# Mutations in a nanobody designed against an MmcQ/YjbR family protein

Target, an MmcQ/YjbR family DNA-binding protein from Coprobacillus cateniformis: MKTRQEIITYCLTYQNVYEDYPFSDTNWTCMRHHENHKIFAWIFERNGSIWVNVKGTKGWLDFFREKYKSVVPGYHLSKEHWNSIILDGTVDPKDIEIMIQESYDITLVKRKRK

Starting nanobody (VHH): QVKLEESGGGSVQTGGSLRLTCAASGRTSSIYITGWFRQAPGKEREFVSGIQLSDGDKGYADSVKGRFTISRDNAKNTVDLQMNSLKPEDTAIYYCAAKAYDYSSGYRSYKDYWGQGTQVTVSS

The site was mostly helical. One stretch of the target presented aromatic W60, F63 and F64 beside E66 and K67; another set hydrophobic I98 among polar D95, Q101, E102 and D105. The binder's CDR1, CDR2 and framework lay over the first, and CDR3 reached across to the second.

Binding was never measured, and all structures and effects described here came from computational prediction. Numbering is sequential along each chain, without an antibody scheme. Each design was compared with the parent sequence, the best one found up to then.

## Design 1: T34->D, G50->A

Binder T34 (CDR1) grazed target W60, and binder G50 (CDR2) grazed target F63. Engineered into the parent sequence, the mutations loosened predicted binding. No reliable binding mode emerged. A charge or added bulk beside the aromatic patch may have been responsible.

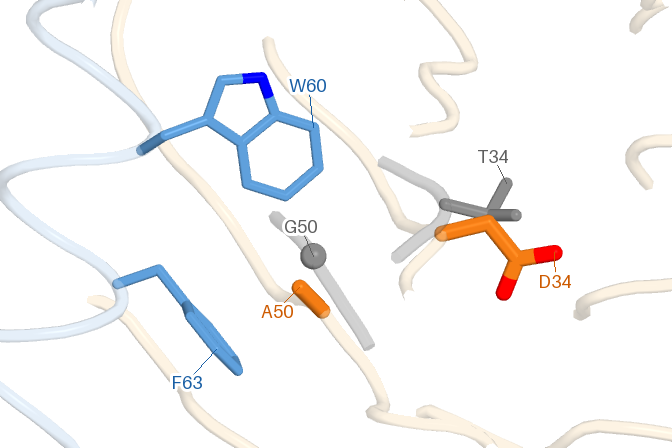
G50->A and T34->D near target W60 and F63, with old side chains gray, new ones orange and target residues blue. In every panel, a dashed line is a polar contact in that particular model; the text counts only contacts that most of the models share.

## Design 2: Y107->D, Y110->A

In CDR3, Y107 rested against target Y104, while Y110 covered target I98 and Q101 and hydrogen-bonded through its backbone to target D105. After both mutations, the binder was predicted to hold on more loosely. Its position became uncertain. Alanine probably left I98 uncovered, and aspartate may have been repelled by D105.

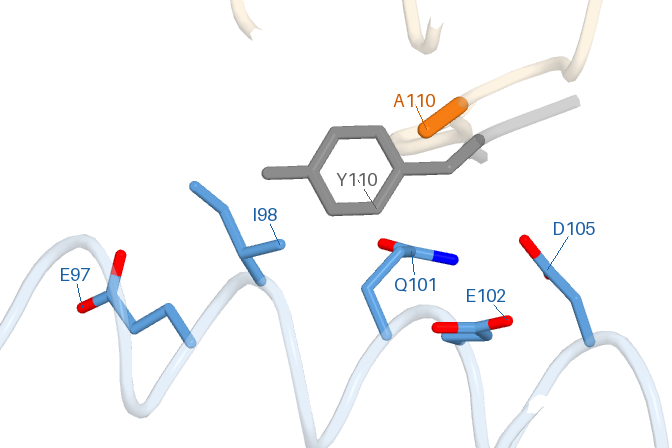
Y110->A with target I98, Q101, E102 and D105.

## Design 3: K99->L, Y110->L

CDR3 residue K99 lay against target W60 and formed a salt bridge with target E102; binder Y110 covered target I98 and Q101. With both leucines in place, predicted binding was far stronger, and this became the parent sequence.

L99 kept the W60 contact without the salt bridge. L110 kept tyrosine's contacts and added target E102. Binder Y101 now met target I98, and binder Y32 and D112 gained hydrogen bonds to target D95 and T57, respectively. The leucines probably fitted the nonpolar surface better, though their contributions could not be separated.

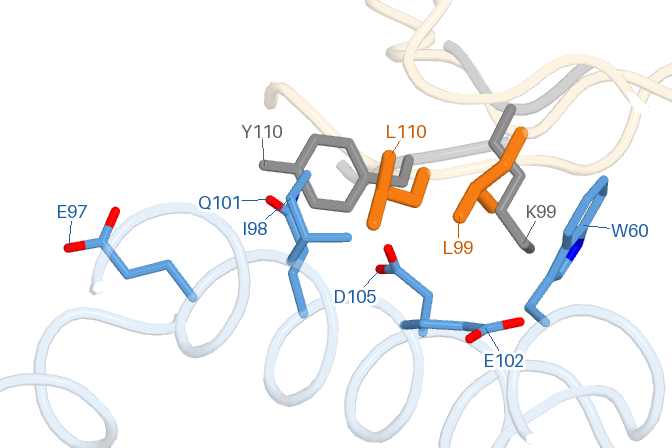
Y110->L and K99->L with target W60, I98, Q101 and E102.

## Design 4: D57->G, Y107->R

Binder D57 (CDR2) made a salt bridge with target K67, and binder Y107 now leaned on target Q15. The doubly mutated binder gripped the target more tightly in the prediction and became the parent sequence.

R107 formed a salt bridge with target D105, while G57 only skimmed target F63 and K67. Binder Q52 eased off F63, and binder D112 lost its bond to target T57. The new charge pair, extra room in CDR2, or both may have outweighed these losses.

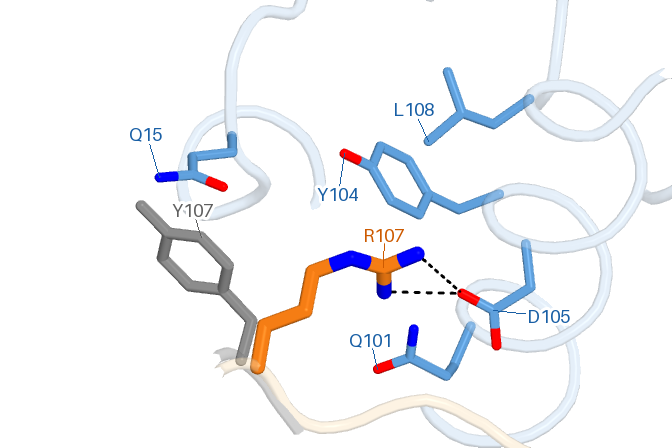
Y107->R with target Q15, Y104 and D105.

## Design 5: G50->T, G57->A, Y101->F

Binder G50 and G57 lightly touched target F63, G57 also reached target K67, and binder Y101 (CDR3) sat against target I98. Carrying all three mutations, the binder was expected to attach far less firmly.

Yet contacts grew: T50 met target W60 and F63, A57 met K67, and F101 kept I98. Side chains replacing the glycines may have strained a close-fitting CDR2.

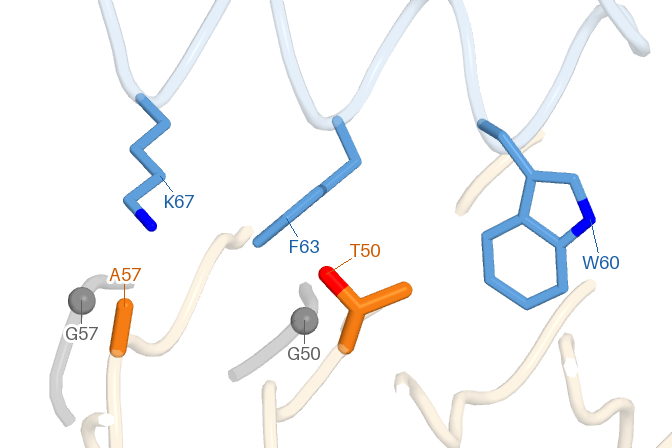
G50->T and G57->A with target W60, F63 and K67.

## Design 6: G59->N, A98->M

Binder G59, in CDR2, brushed target F63 and E66, and binder A98, in CDR3, brushed target W60. Engineered into the parent sequence, the pair greatly loosened modelled binding.

N59 leaned on target K67, M98 still made little contact, and binder D112 lost a hydrogen bond to W60. The long methionine may have disturbed CDR3, although asparagine could also have contributed.

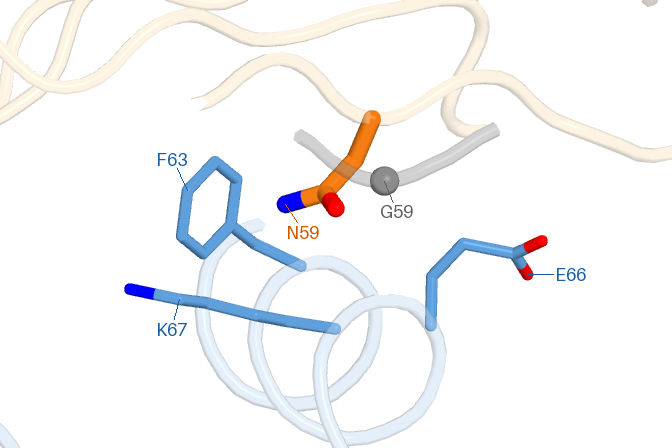
G59->N with target F63, E66 and K67.

## Design 7: I33->T, Y101->S

CDR1 residue I33 nestled against target W60, F63 and F64, and binder Y101 against target I98. After these mutations, the binder was predicted to hold the target more loosely.

T33 no longer reached F64, and S101 had no lasting contact. Smaller, more polar side chains probably buried less of both hydrophobic patches.

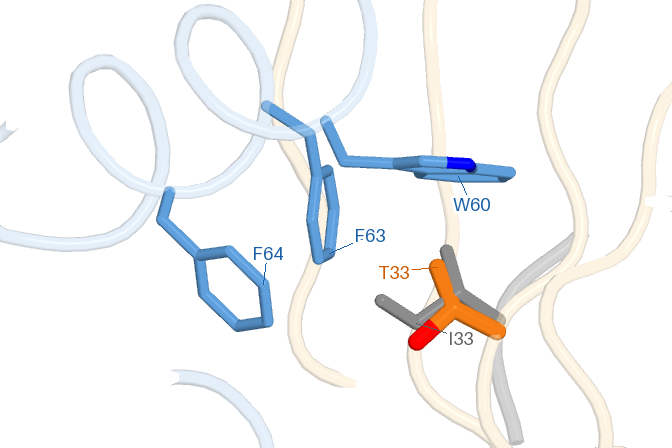
I33->T with target W60, F63 and F64.

## Design 8: R107->F, R108->K

Binder R107 paired with target D105, while its CDR3 neighbor R108 made marginal contact with target Y10 and Q101. With both mutations in place, computed binding was about the same, and the parent sequence was retained.

F107 lay against target Q15, and K108 just reached Q101. Ring packing may have made up for the lost salt bridge.

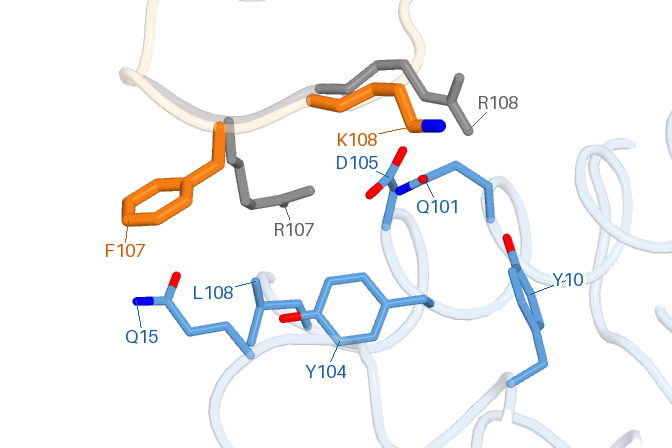
R107->F and R108->K with target Y10, Q15, Q101 and D105.

## Design 9: L99->F, S109->D

Binder L99 rested on target W60, and binder S109 (CDR3) grazed target Q101 and D105. This form of the binder was predicted to grip less tightly.

F99 kept W60 and extended to target E102, while D109 sat close to the like-charged D105. Repulsion was a plausible cause, as was an oversized ring at 99.

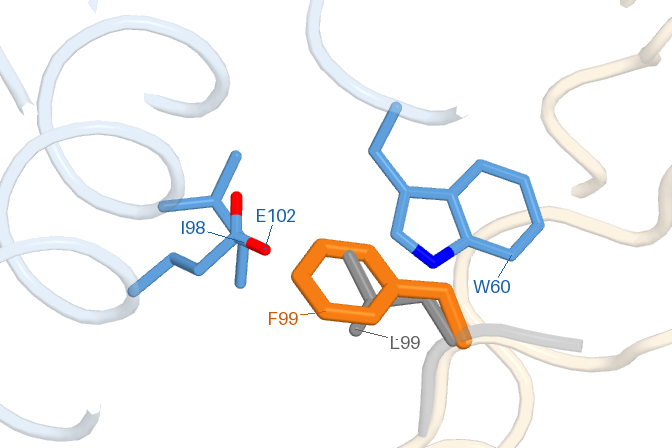
L99->F with target W60, I98 and E102.

## Design 10: G59->V, Y101->F

Binder G59 skimmed target F63 and E66, and binder Y101 contacted target I98. Carrying both mutations, the binder was expected to attach about as firmly, so the parent sequence stayed.

V59 settled against target F63, E66 and K67 without evident benefit, and F101 preserved the I98 contact. The tyrosine hydroxyl seemed dispensable, pointing to the glycine replacements as the likelier problem in design 5.

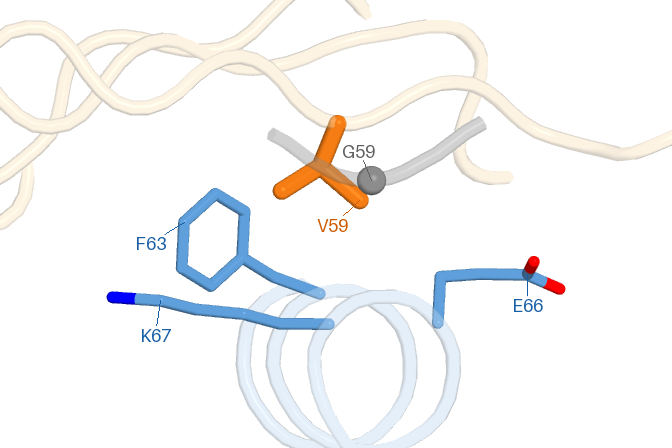
G59->V with target F63, E66 and K67.

## Design 11: T34->V, Q52->G, K58->T

Binder T34 now had no persistent contact. In CDR2, Q52 and K58 both brushed target F63 and K67, with Q52 also near target D95 and K58 near target E66. Engineered into the parent sequence, the three mutations tightened predicted binding and were carried forward.

V34 lightly touched target W60, G52 grazed only F63, and T58 kept lysine's faint contacts. Binder R108 gained a hydrogen bond to target Q101. These modest changes did not clearly explain the gain; a trimmer CDR2 may have seated better.

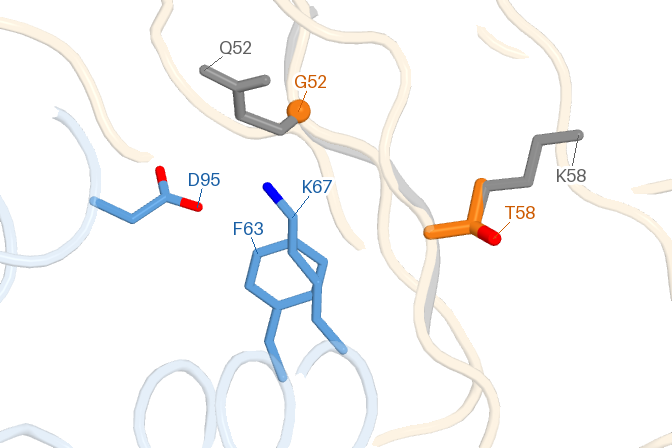
K58->T and Q52->G with target F63, K67 and D95.

## Design 12: G50->F, D55->E

Binder G50 lay just within reach of target F63. Binder D55 (CDR2) formed a salt bridge with target K67, close to acidic target D92 and D95. After the two mutations, the binder held on far more loosely in the model.

F50 pressed against F63 and K67, but E55 lost the salt bridge. Hydrogen bonds from binder R108 to target Q101 and from binder D112 to target W60 also vanished, suggesting that added bulk had shifted the binder.

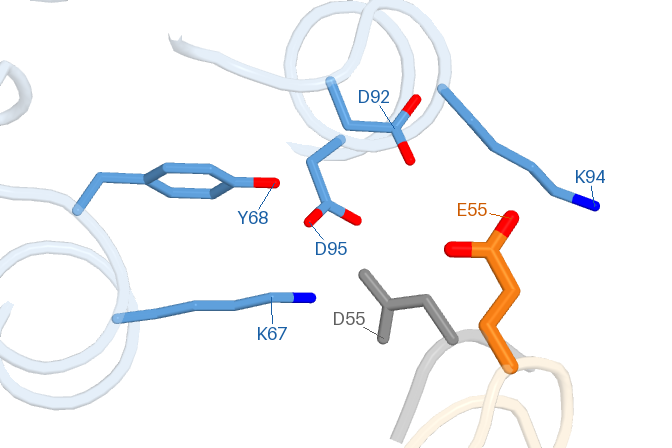
D55->E with target K67, D92 and D95.

## Design 13: G50->R, G52->L, R108->S

Both binder glycines grazed target F63, and binder R108 hydrogen-bonded to target Q101. With the three mutations in place, predicted binding was far weaker. The binder could not be placed with confidence. Large side chains probably crowded F63, and serine may have been too short to replace arginine's bonding.

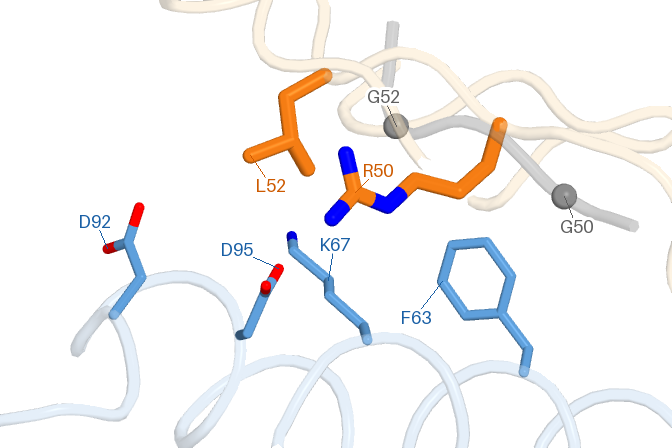
G50->R and G52->L with target F63, K67 and D95.

## Design 14: S29->D, Y32->L, L53->R

Binder S29 (CDR1) and L53 (CDR2) made no regular contact. Binder Y32 (CDR1) lay along target K94 and I98 and hydrogen-bonded to target D95. The triple mutant was predicted to grip about as tightly and was not kept.

D29 and R53 stayed clear of the target. L32 retained only I98, which binder Y101 and L110 no longer covered. Binder R108 gained a hydrogen bond to target Y10, but the contacts did not fully explain why the losses were tolerated.

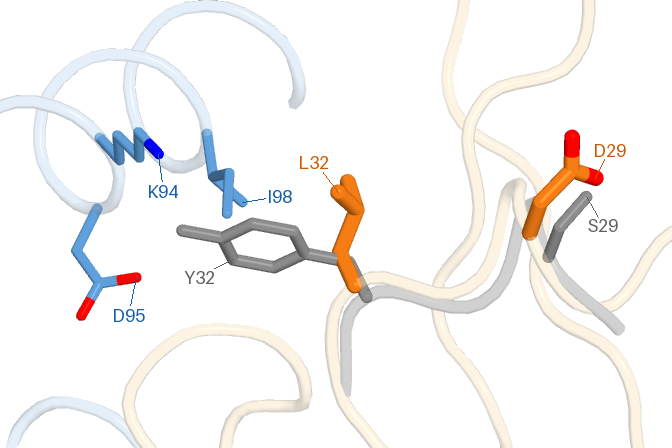
Y32->L and S29->D with target K94, D95 and I98.

## Design 15: G57->D, T58->A, L99->K

Binder G57 and T58 lightly touched target F63 and K67, T58 also reached target E66, and binder L99 sat on target W60. Carrying these mutations, two of them reversions, the binder was expected to attach less firmly.

D57 met K67 without a salt bridge, and A58 lost contact. K99 regained its salt bridge to target E102, which apparently could not offset the costs, perhaps including a charge beside W60.

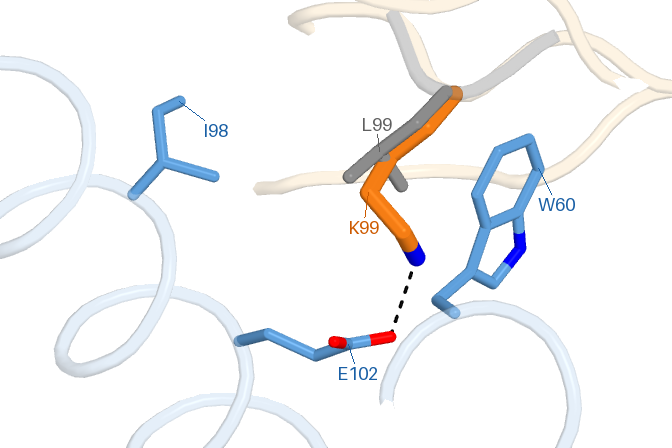
L99->K with target W60, I98 and E102.

## Design 16: G50->E, G57->E

Both CDR2 glycines skimmed target F63, with G57 also near target K67. Engineered into the parent sequence, the glutamates greatly loosened predicted binding. No dependable arrangement of the complex was found. Two long, charged side chains probably suited the aromatic patch poorly, despite K67 nearby.

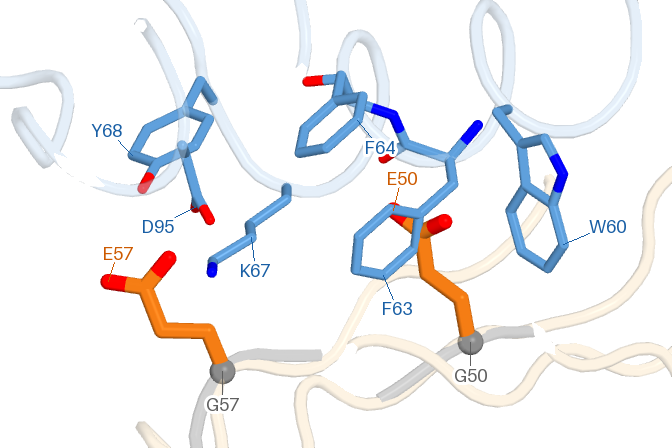
G50->E and G57->E, laid onto the parent's pose, with target W60, F63, F64 and K67.

## Design 17: G57->E, L99->Y

Binder G57 brushed target F63 and K67, and binder L99 contacted target W60. After both mutations, the binder was predicted to hold on far more loosely.

E57 lay against K67 without a salt bridge. Y99 kept W60 and hydrogen-bonded to target E102, while binder D112 lost its hydrogen bond to W60. Crowding at either position may have outweighed the new bond.

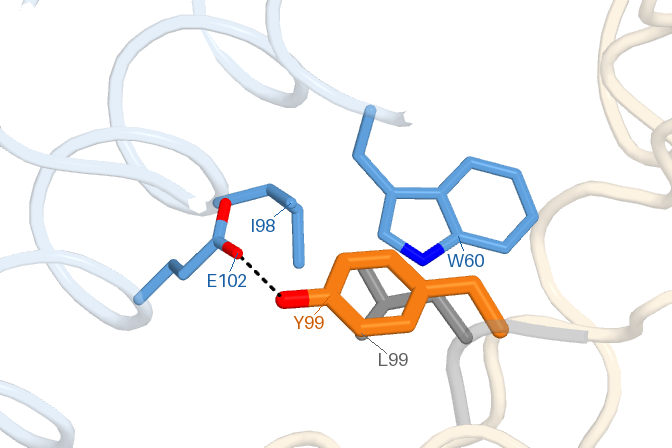
L99->Y with target W60, I98 and E102.

## Final design and the target's preferences

Design 11 was the best overall. It carried T34->V, Q52->G, D57->G, K58->T, K99->L, Y107->R and Y110->L, had a confidently modelled interface, and was predicted to bind far better than the starting nanobody.

Final sequence: QVKLEESGGGSVQTGGSLRLTCAASGRTSSIYIVGWFRQAPGKEREFVSGIGLSDGGTGYADSVKGRFTISRDNAKNTVDLQMNSLKPEDTAIYYCAALAYDYSSGRRSLKDYWGQGTQVTVSS

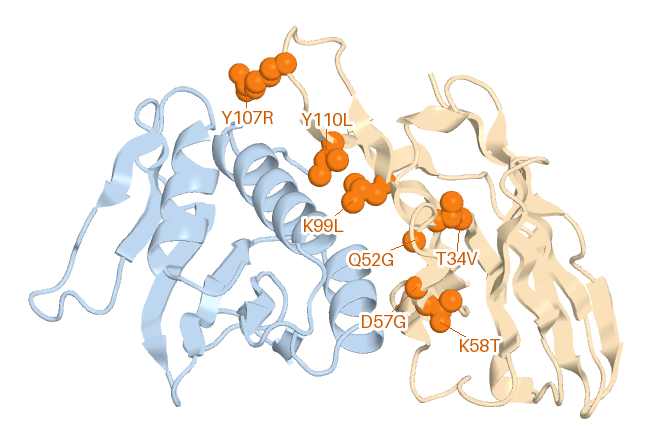
The final complex, with the target pale blue, the binder pale orange and side chains differing from the start as orange spheres.

The predictions favored hydrophobic cover for target W60, F63 and F64, supplied by binder I33, L99 and framework F37 and F47. At binder position 99, leucine fared better than lysine or an aromatic ring, although those reached target E102. Around target I98, they favored leucine at binder 110 and an aromatic ring at binder 101.

Polar contacts bordered these patches: binder D55 with target K67, binder K65 with target E66, binder R108 with target Q101, binder D112 with target W60, and the backbone of binder L110 with target D105. Binder positions 32 and 107 appeared more permissive.

Near target F63, the predictions favored a compact CDR2, with glycine at binder 50, 52 and 57. Every design replacing one of these glycines fared worse, though always alongside other mutations. The changes to avoid were thus bulk at those positions, small side chains at binder 33, 101 and 110, and acidic residues at binder 107 or 109, near target D105.